# Edits to a minibinder against cyanophycinase

The target was cyanophycinase from Candidatus Aminicenantes bacterium RBG_13_59_9.

Target sequence: MEGLGFLKTAIIDQHFATRKRHNRLISLVAEHPRLLGIGIDEETAIVVGPDDQFEVIGNRNVIVYDASDATVTVTPAKAVGFHGMKMHVLLAGDRFDLERREAVR

Starting binder sequence: QLIDLDADADELYLIMPSKDTWQLLDANPDTFAKKFAKIVKRYAGDSDDSEISEEEIEEMIRRWFRAILSNDDDSDEGFVIRVRLDEILRRQ

All structures and binding outcomes here were predicted computationally, and none was measured.

## Mutant 1

Three binder loop residues changed: D to G at positions 8 and 10, and D to R at position 46. D8 had grazed target P50, and the others had no lasting contact. The edits were predicted to be tolerated, and the starting design was retained. Contacts were unchanged, suggesting that these acidic side chains contributed little.

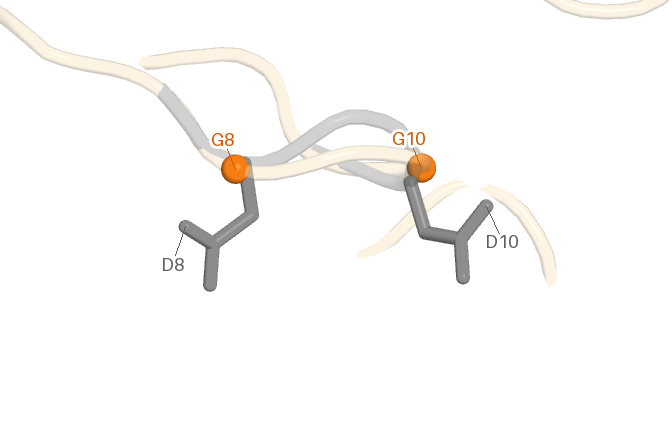
D to G at positions 8 and 10, with old side chains gray, new ones orange and target residues blue (none near enough here). Here and below, any dashes link polar atoms that lie close in one sampled model; a bond that most other predictions lack is treated as absent in the text.

## Mutant 2

The edits were Q to G at position 1, Y to L at position 13 and E to R at position 77. Q1, in the first strand, and Y13, in the second, had formed backbone hydrogen bonds with target I12 and V48 respectively; E77 had brushed target H15. This mutant came out ahead in the prediction and became the best design so far. Both bonds survived, L13 still packed against target V48, R77 had no steady partner, and binder D4 gained a hydrogen bond to target T9. Leucine apparently sufficed beside V48, though no single edit could be credited.

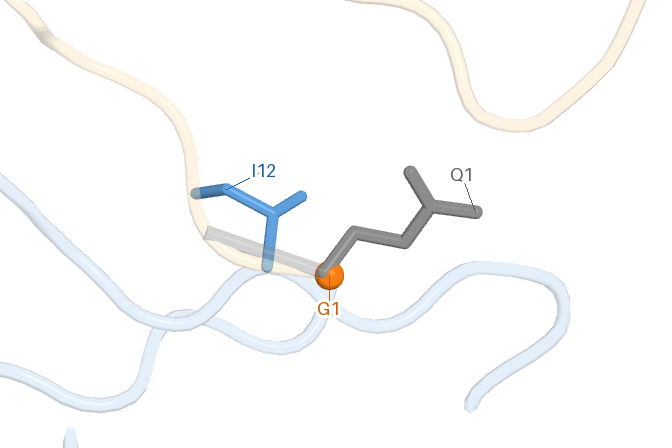
Q to G at position 1, with target I12.

## Mutant 3

This mutant combined I to V at position 3, A to D at position 9 and K to R at position 35. I3 had paired with the target backbone at A10 and rested against I12; A9 and K35 had skimmed target P50 and I57 respectively. Predicted binding was about level, and nothing was carried forward. V3 kept isoleucine's contacts, perhaps because both are branched and suit strands. R35 reached target I57 and G93 without evident benefit.

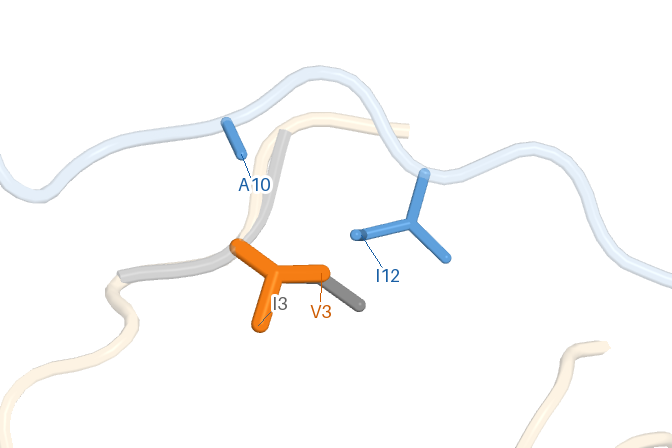
I to V at position 3, with target A10 and I12.

## Mutant 4

Three hydrophobic residues changed: L to H at position 5, I to T at position 15 and F to V at position 36. L5 had nestled against target A10, V48 and L98, I15 against target I40 and I46, and F36 against target V47. The set was predicted to be severely damaging and was dropped. No reliable bound arrangement emerged, plausibly because smaller or more polar side chains covered these nonpolar patches poorly.

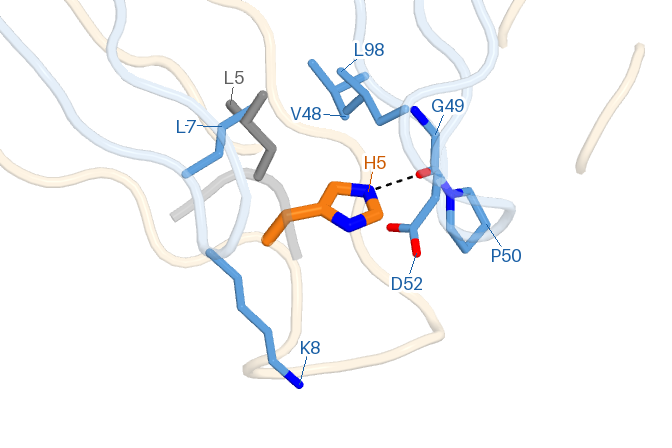
L to H at position 5, with target K8, V48 and L98.

## Mutant 5

The edits were A to E at position 9, L to D at position 25 and F to R at position 79. A9 had bordered target P50, L25 had grazed target E43 and G58, and F79 had leaned on target Q14. They were predicted to be tolerated but were not adopted. D25 and R79 lacked stable contacts, and binder L24 left target E43. Binder W22 met target E43 and T44, possibly compensating.

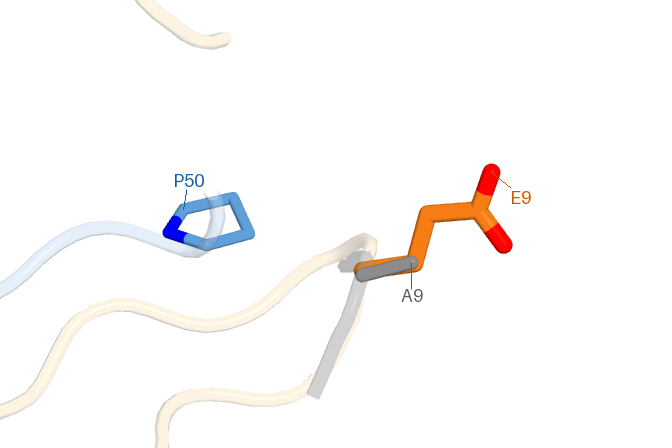
A to E at position 9, with target P50.

## Mutant 6

This mutant carried D to E at position 6, L to K at position 14 and Y to R at position 43. D6 had formed a salt bridge with target K8, L14 had skimmed target A45 to V47, and Y43 had covered target G49 to D51, hydrogen-bonding to D51. It came out far behind in the prediction and was discarded. The binder could not be placed reliably. Charge beside a nonpolar strand, or loss of the tyrosine ring, may have been responsible.

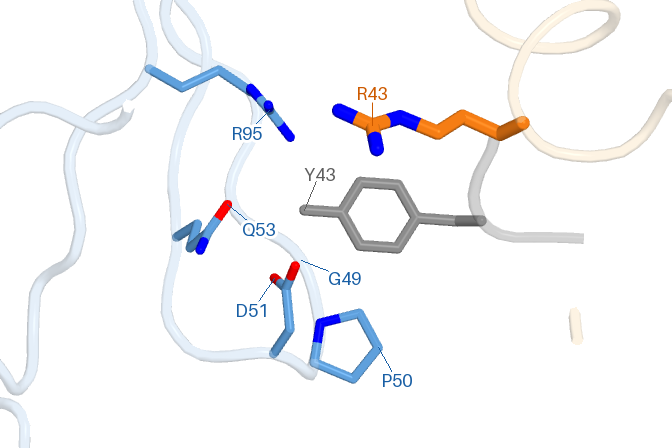
Y to R at position 43, overlaid on the earlier pose, with target G49, P50 and D51.

## Mutant 7

The edits were E to Y at position 11, L to F at position 13 and R to D at position 42. E11 had brushed target V48 to P50, L13 had paired with target V48, and R42 had formed a salt bridge with target E55. Together they were predicted to impair binding greatly and were rejected. The binder shifted: Y11 met target G49 and P50, and F13 met target V47. The salt bridge vanished, as did backbone bonds to target A10, I12 and V48. Bulkier rings may have displaced the strands, and aspartate would tend to repel E55.

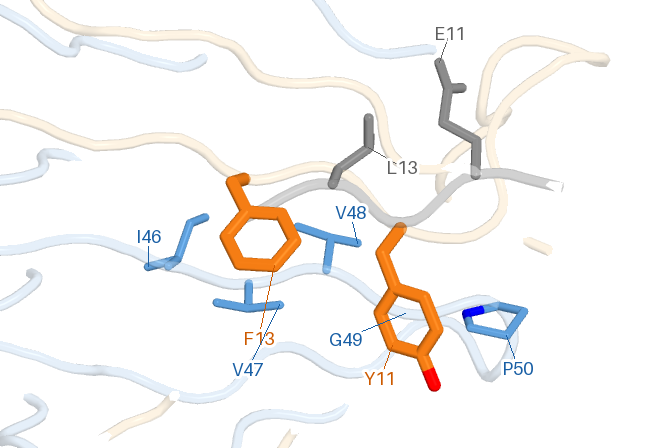
L to F at position 13 and E to Y at position 11, with target I46 to P50 and the earlier binder overlaid.

## Mutant 8

Here the edits were L to D at position 5, I to W at position 15 and I to F at position 39. L5 and I15 had occupied their nonpolar patches, and I39, in the second helix, had contacted target V47 and E55. The mutant was a far poorer predicted binder and was set aside. Its placement was uncertain; a buried carboxylate or crowding by the rings could explain this.

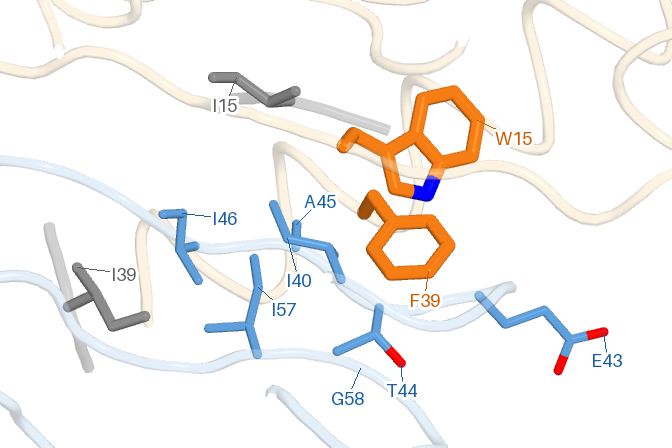
I to W at position 15 and I to F at position 39, with target I40, I46 and I57.

## Mutant 9

This mutant combined A to N at position 7, I to F at position 15 and T to Y at position 21. A7 had touched target G49 and P50, I15 target I40 and I46, and T21 target E43. It came out behind in the prediction and was not kept. N7 hydrogen-bonded to the target V48 backbone, and Y21 spread over target H15, E42 and E43. F15 traded target I40 for I12 and V48, while binder L5 lost V48, suggesting competition for space.

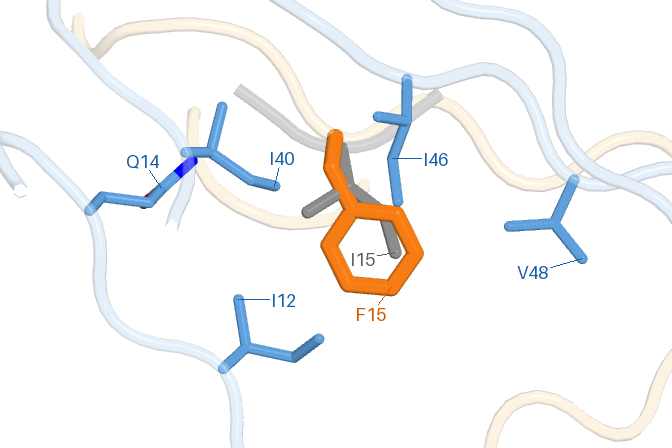
I to F at position 15, with target I12, I40, I46 and V48.

## Mutant 10

The edits were A to V at position 9, L to I at position 13 and L to E at position 25. L13 had engaged target V48, whereas A9 and L25 had only glancing contacts. The prediction was essentially unchanged, so the best design so far stood. E25 had no steady partner, and binder P17 left target I40. I13 preserved both backbone bond and packing with target V48, suggesting that either aliphatic isomer fitted.

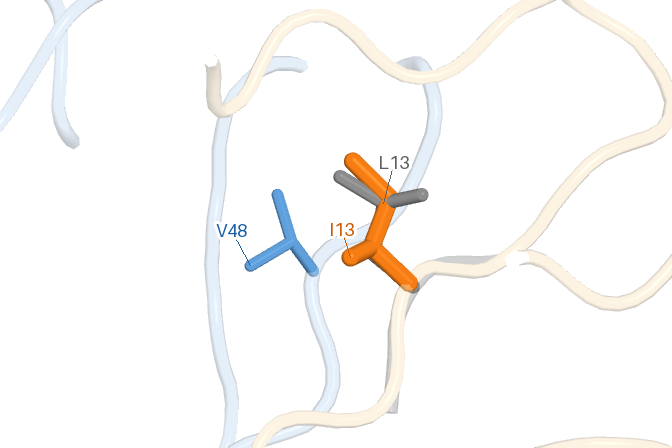
L to I at position 13, with target V48.

## Mutant 11

This mutant carried L to K at position 5, L to Y at position 12 and F to Y at position 36. L5 had sat against target A10, V48 and L98, and both L12 and F36 against target V47. The combination was predicted to be highly damaging and was dropped. No dependable complex was obtained, perhaps because a charge and hydroxyl groups were costly to bury against nonpolar residues.

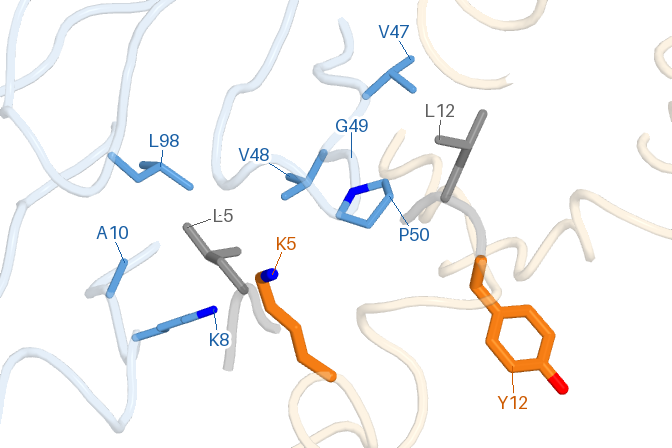
L to K at position 5 and L to Y at position 12, overlaid on the earlier pose, with target A10, V47, V48 and L98.

## Mutant 12

Adjacent residues changed: I to L at position 3, D to S at position 4 and L to F at position 5. They had hydrogen-bonded to target A10, T9 and K8 respectively. The edits were predicted to impair binding and were not retained. L3 and F5 now paired with the backbone of target F6, and binder G1 released target I12. The first strand had apparently slipped out of register, possibly to accommodate the ring.

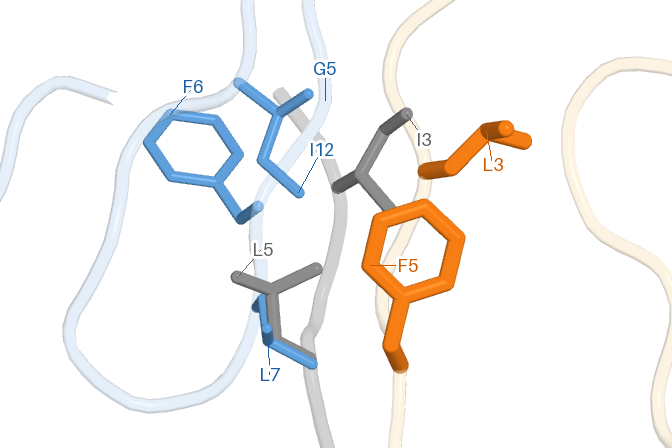
L to F at position 5 and I to L at position 3, with target G5, F6, L7 and I12 and the earlier binder overlaid.

## Mutant 13

The edits were L to F at position 14, I to V at position 15 and R to H at position 42. L14 had skimmed target A45 to V47, I15 had covered target I40 and I46, and R42 had bridged to target E55. The result was a poorer predicted binder and was not adopted. F14 packed against target A45, V47 and I57, and V15 kept isoleucine's partners, but H42 lost the salt bridge. That loss, or valine's smaller volume, may have outweighed the added packing.

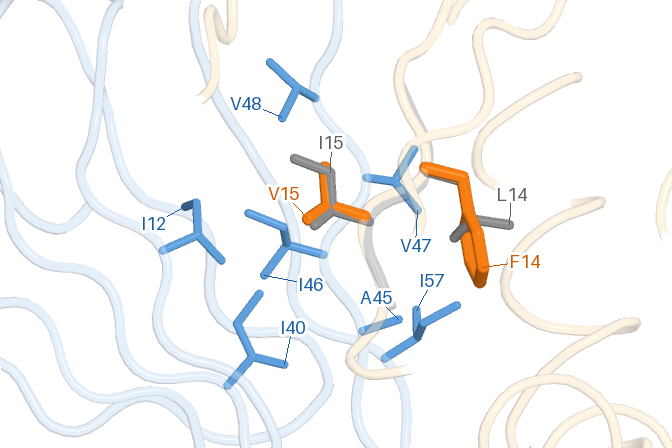
I to V at position 15 and L to F at position 14, with target I40, I46, V47 and I57.

## Mutant 14

This mutant combined G to Y at position 1, I to R at position 3 and S to T at position 18. G1 and I3 had paired with target I12 and A10, and S18 had grazed target Q14 and H15. It was predicted to be damaging and was discarded. T18 settled against target H15, but Y1 and R3 had no stable contacts, and binder L2 and D4 lost target T9. The first strand seemed to peel away, perhaps because arginine suited target I12 poorly.

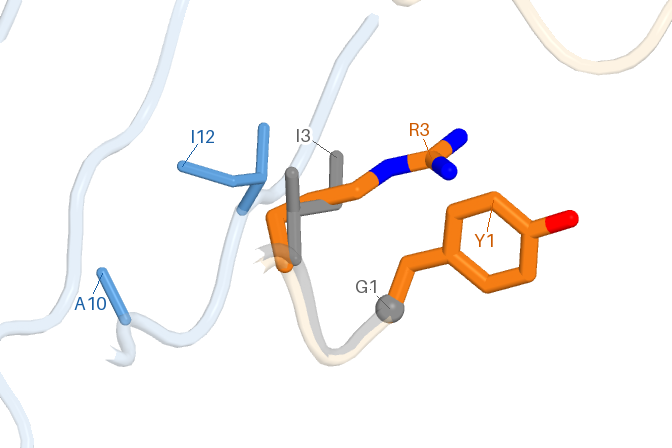
I to R at position 3 and G to Y at position 1, with target A10 and I12.

## Mutant 15

The edits were D to F at position 4, A to L at position 9 and F to T at position 36. D4 had hydrogen-bonded to target T9, A9 had brushed target P50, and F36 had covered target V47. The mutant fell far behind in the prediction and was rejected. Its binding mode was unresolved. Every mutant replacing F36 fared similarly, suggesting that the ring mattered, although it was never edited alone.

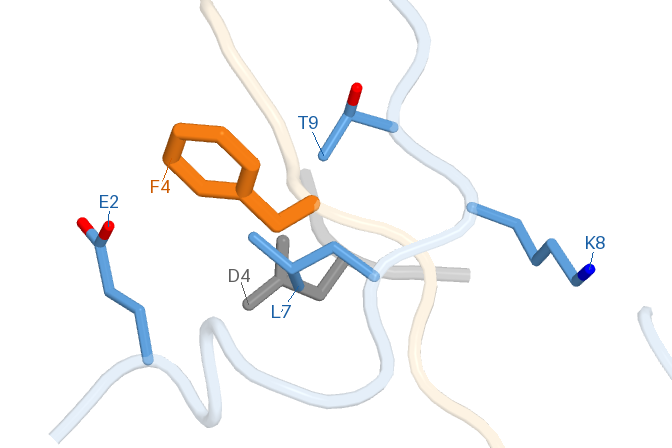
D to F at position 4, with target K8 and T9.

## Mutant 16

This mutant carried I to V at position 3, D to G at position 10 and L to V at position 14. I3 had engaged target A10 and I12, D10 had no steady partner, and L14 had skimmed target A45 to V47. The set was predicted to be advantageous and became the best design so far. Local contacts hardly changed, but binder P17 and T21 gained contacts with target E42, while binder F79 left target Q14. The first two edits had appeared in neutral mutants, so strand-favoring V14 may have helped, though it was not isolated.

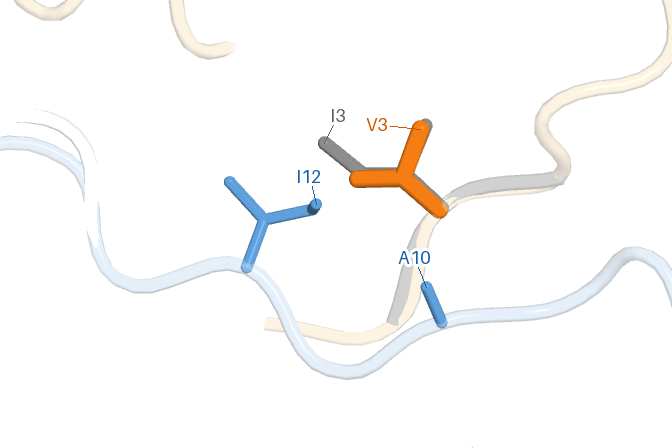
I to V at position 3, with target A10 and I12.

## Mutant 17

The edits were D to E at position 4, L to I at position 5 and F to L at position 32. D4 had hydrogen-bonded to target T9, L5 had contacted target A10, V48 and L98, and F32 had rested on target I57. They were predicted to impair binding and were not kept. L32 still met target I57, but E4 lost the hydrogen bond and I5 no longer reached target V48. Side-chain length and branching therefore seemed to matter here.

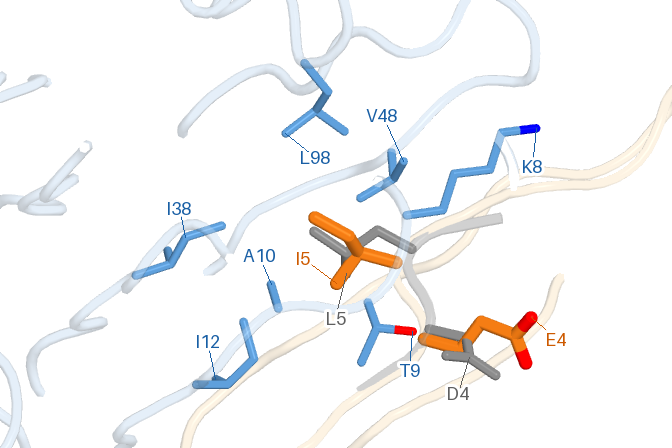
L to I at position 5 and D to E at position 4, with target T9, A10, V48 and L98.

## Mutant 18

This mutant combined D to G at position 8, K to P at position 19 and D to E at position 20. D8 had grazed target P50; K19 and D20, in the first helix, had no lasting contacts. It came out behind in the prediction and was dropped. The edited positions' contacts were unchanged and did not explain this. Binder P17 and T21 lost target E42, possibly because proline altered the nearby backbone.

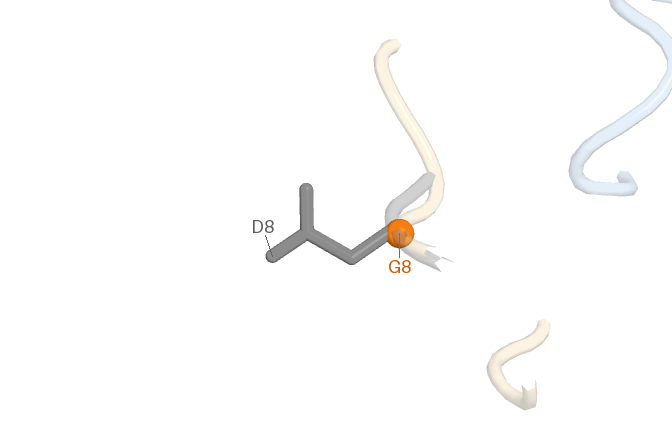
D to G at position 8, with no target residue near enough to show.

## What the predictions favor

Mutant 16 was the best overall and a far better predicted binder than the start. It carried G1, L13 and R77 from mutant 2, plus V3, G10 and V14.

Final binder sequence: GLVDLDADAGELLVIMPSKDTWQLLDANPDTFAKKFAKIVKRYAGDSDDSEISEEEIEEMIRRWFRAILSNDDDSDRGFVIRVRLDEILRRQ

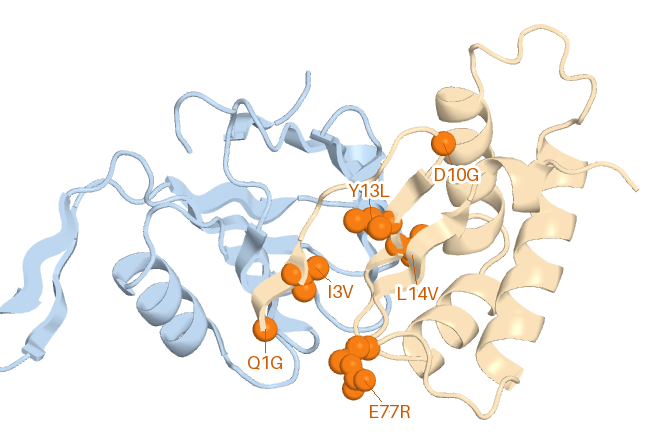
The final complex, with the target pale blue, the binder pale orange and side chains differing from the start as orange spheres.

The predictions favored two binder strands paired with the target backbone, along K8 to I12 and I46 to V48. Because edits came in groups, individual preferences remain inferences. The nonpolar surface appeared to want closely fitting aliphatic side chains on the binder: valine or isoleucine at position 3, leucine at 5, leucine or isoleucine at 13, and isoleucine at 15. Binder L12, F36 and I39 covered target V47, and valine suited position 14.

Around this core, the favored designs kept binder D4 with target T9, D6 with target K8, T21 with target E42, R42 with target E55, and Y43 with target D51. Binder positions 9, 10, 25 and 46 accepted substitutions. The predictions disfavored mutants that put charged or polar groups into the nonpolar patches, placed aromatic rings at positions 5 or 15, replaced F36, R42 or Y43, or introduced proline at position 19.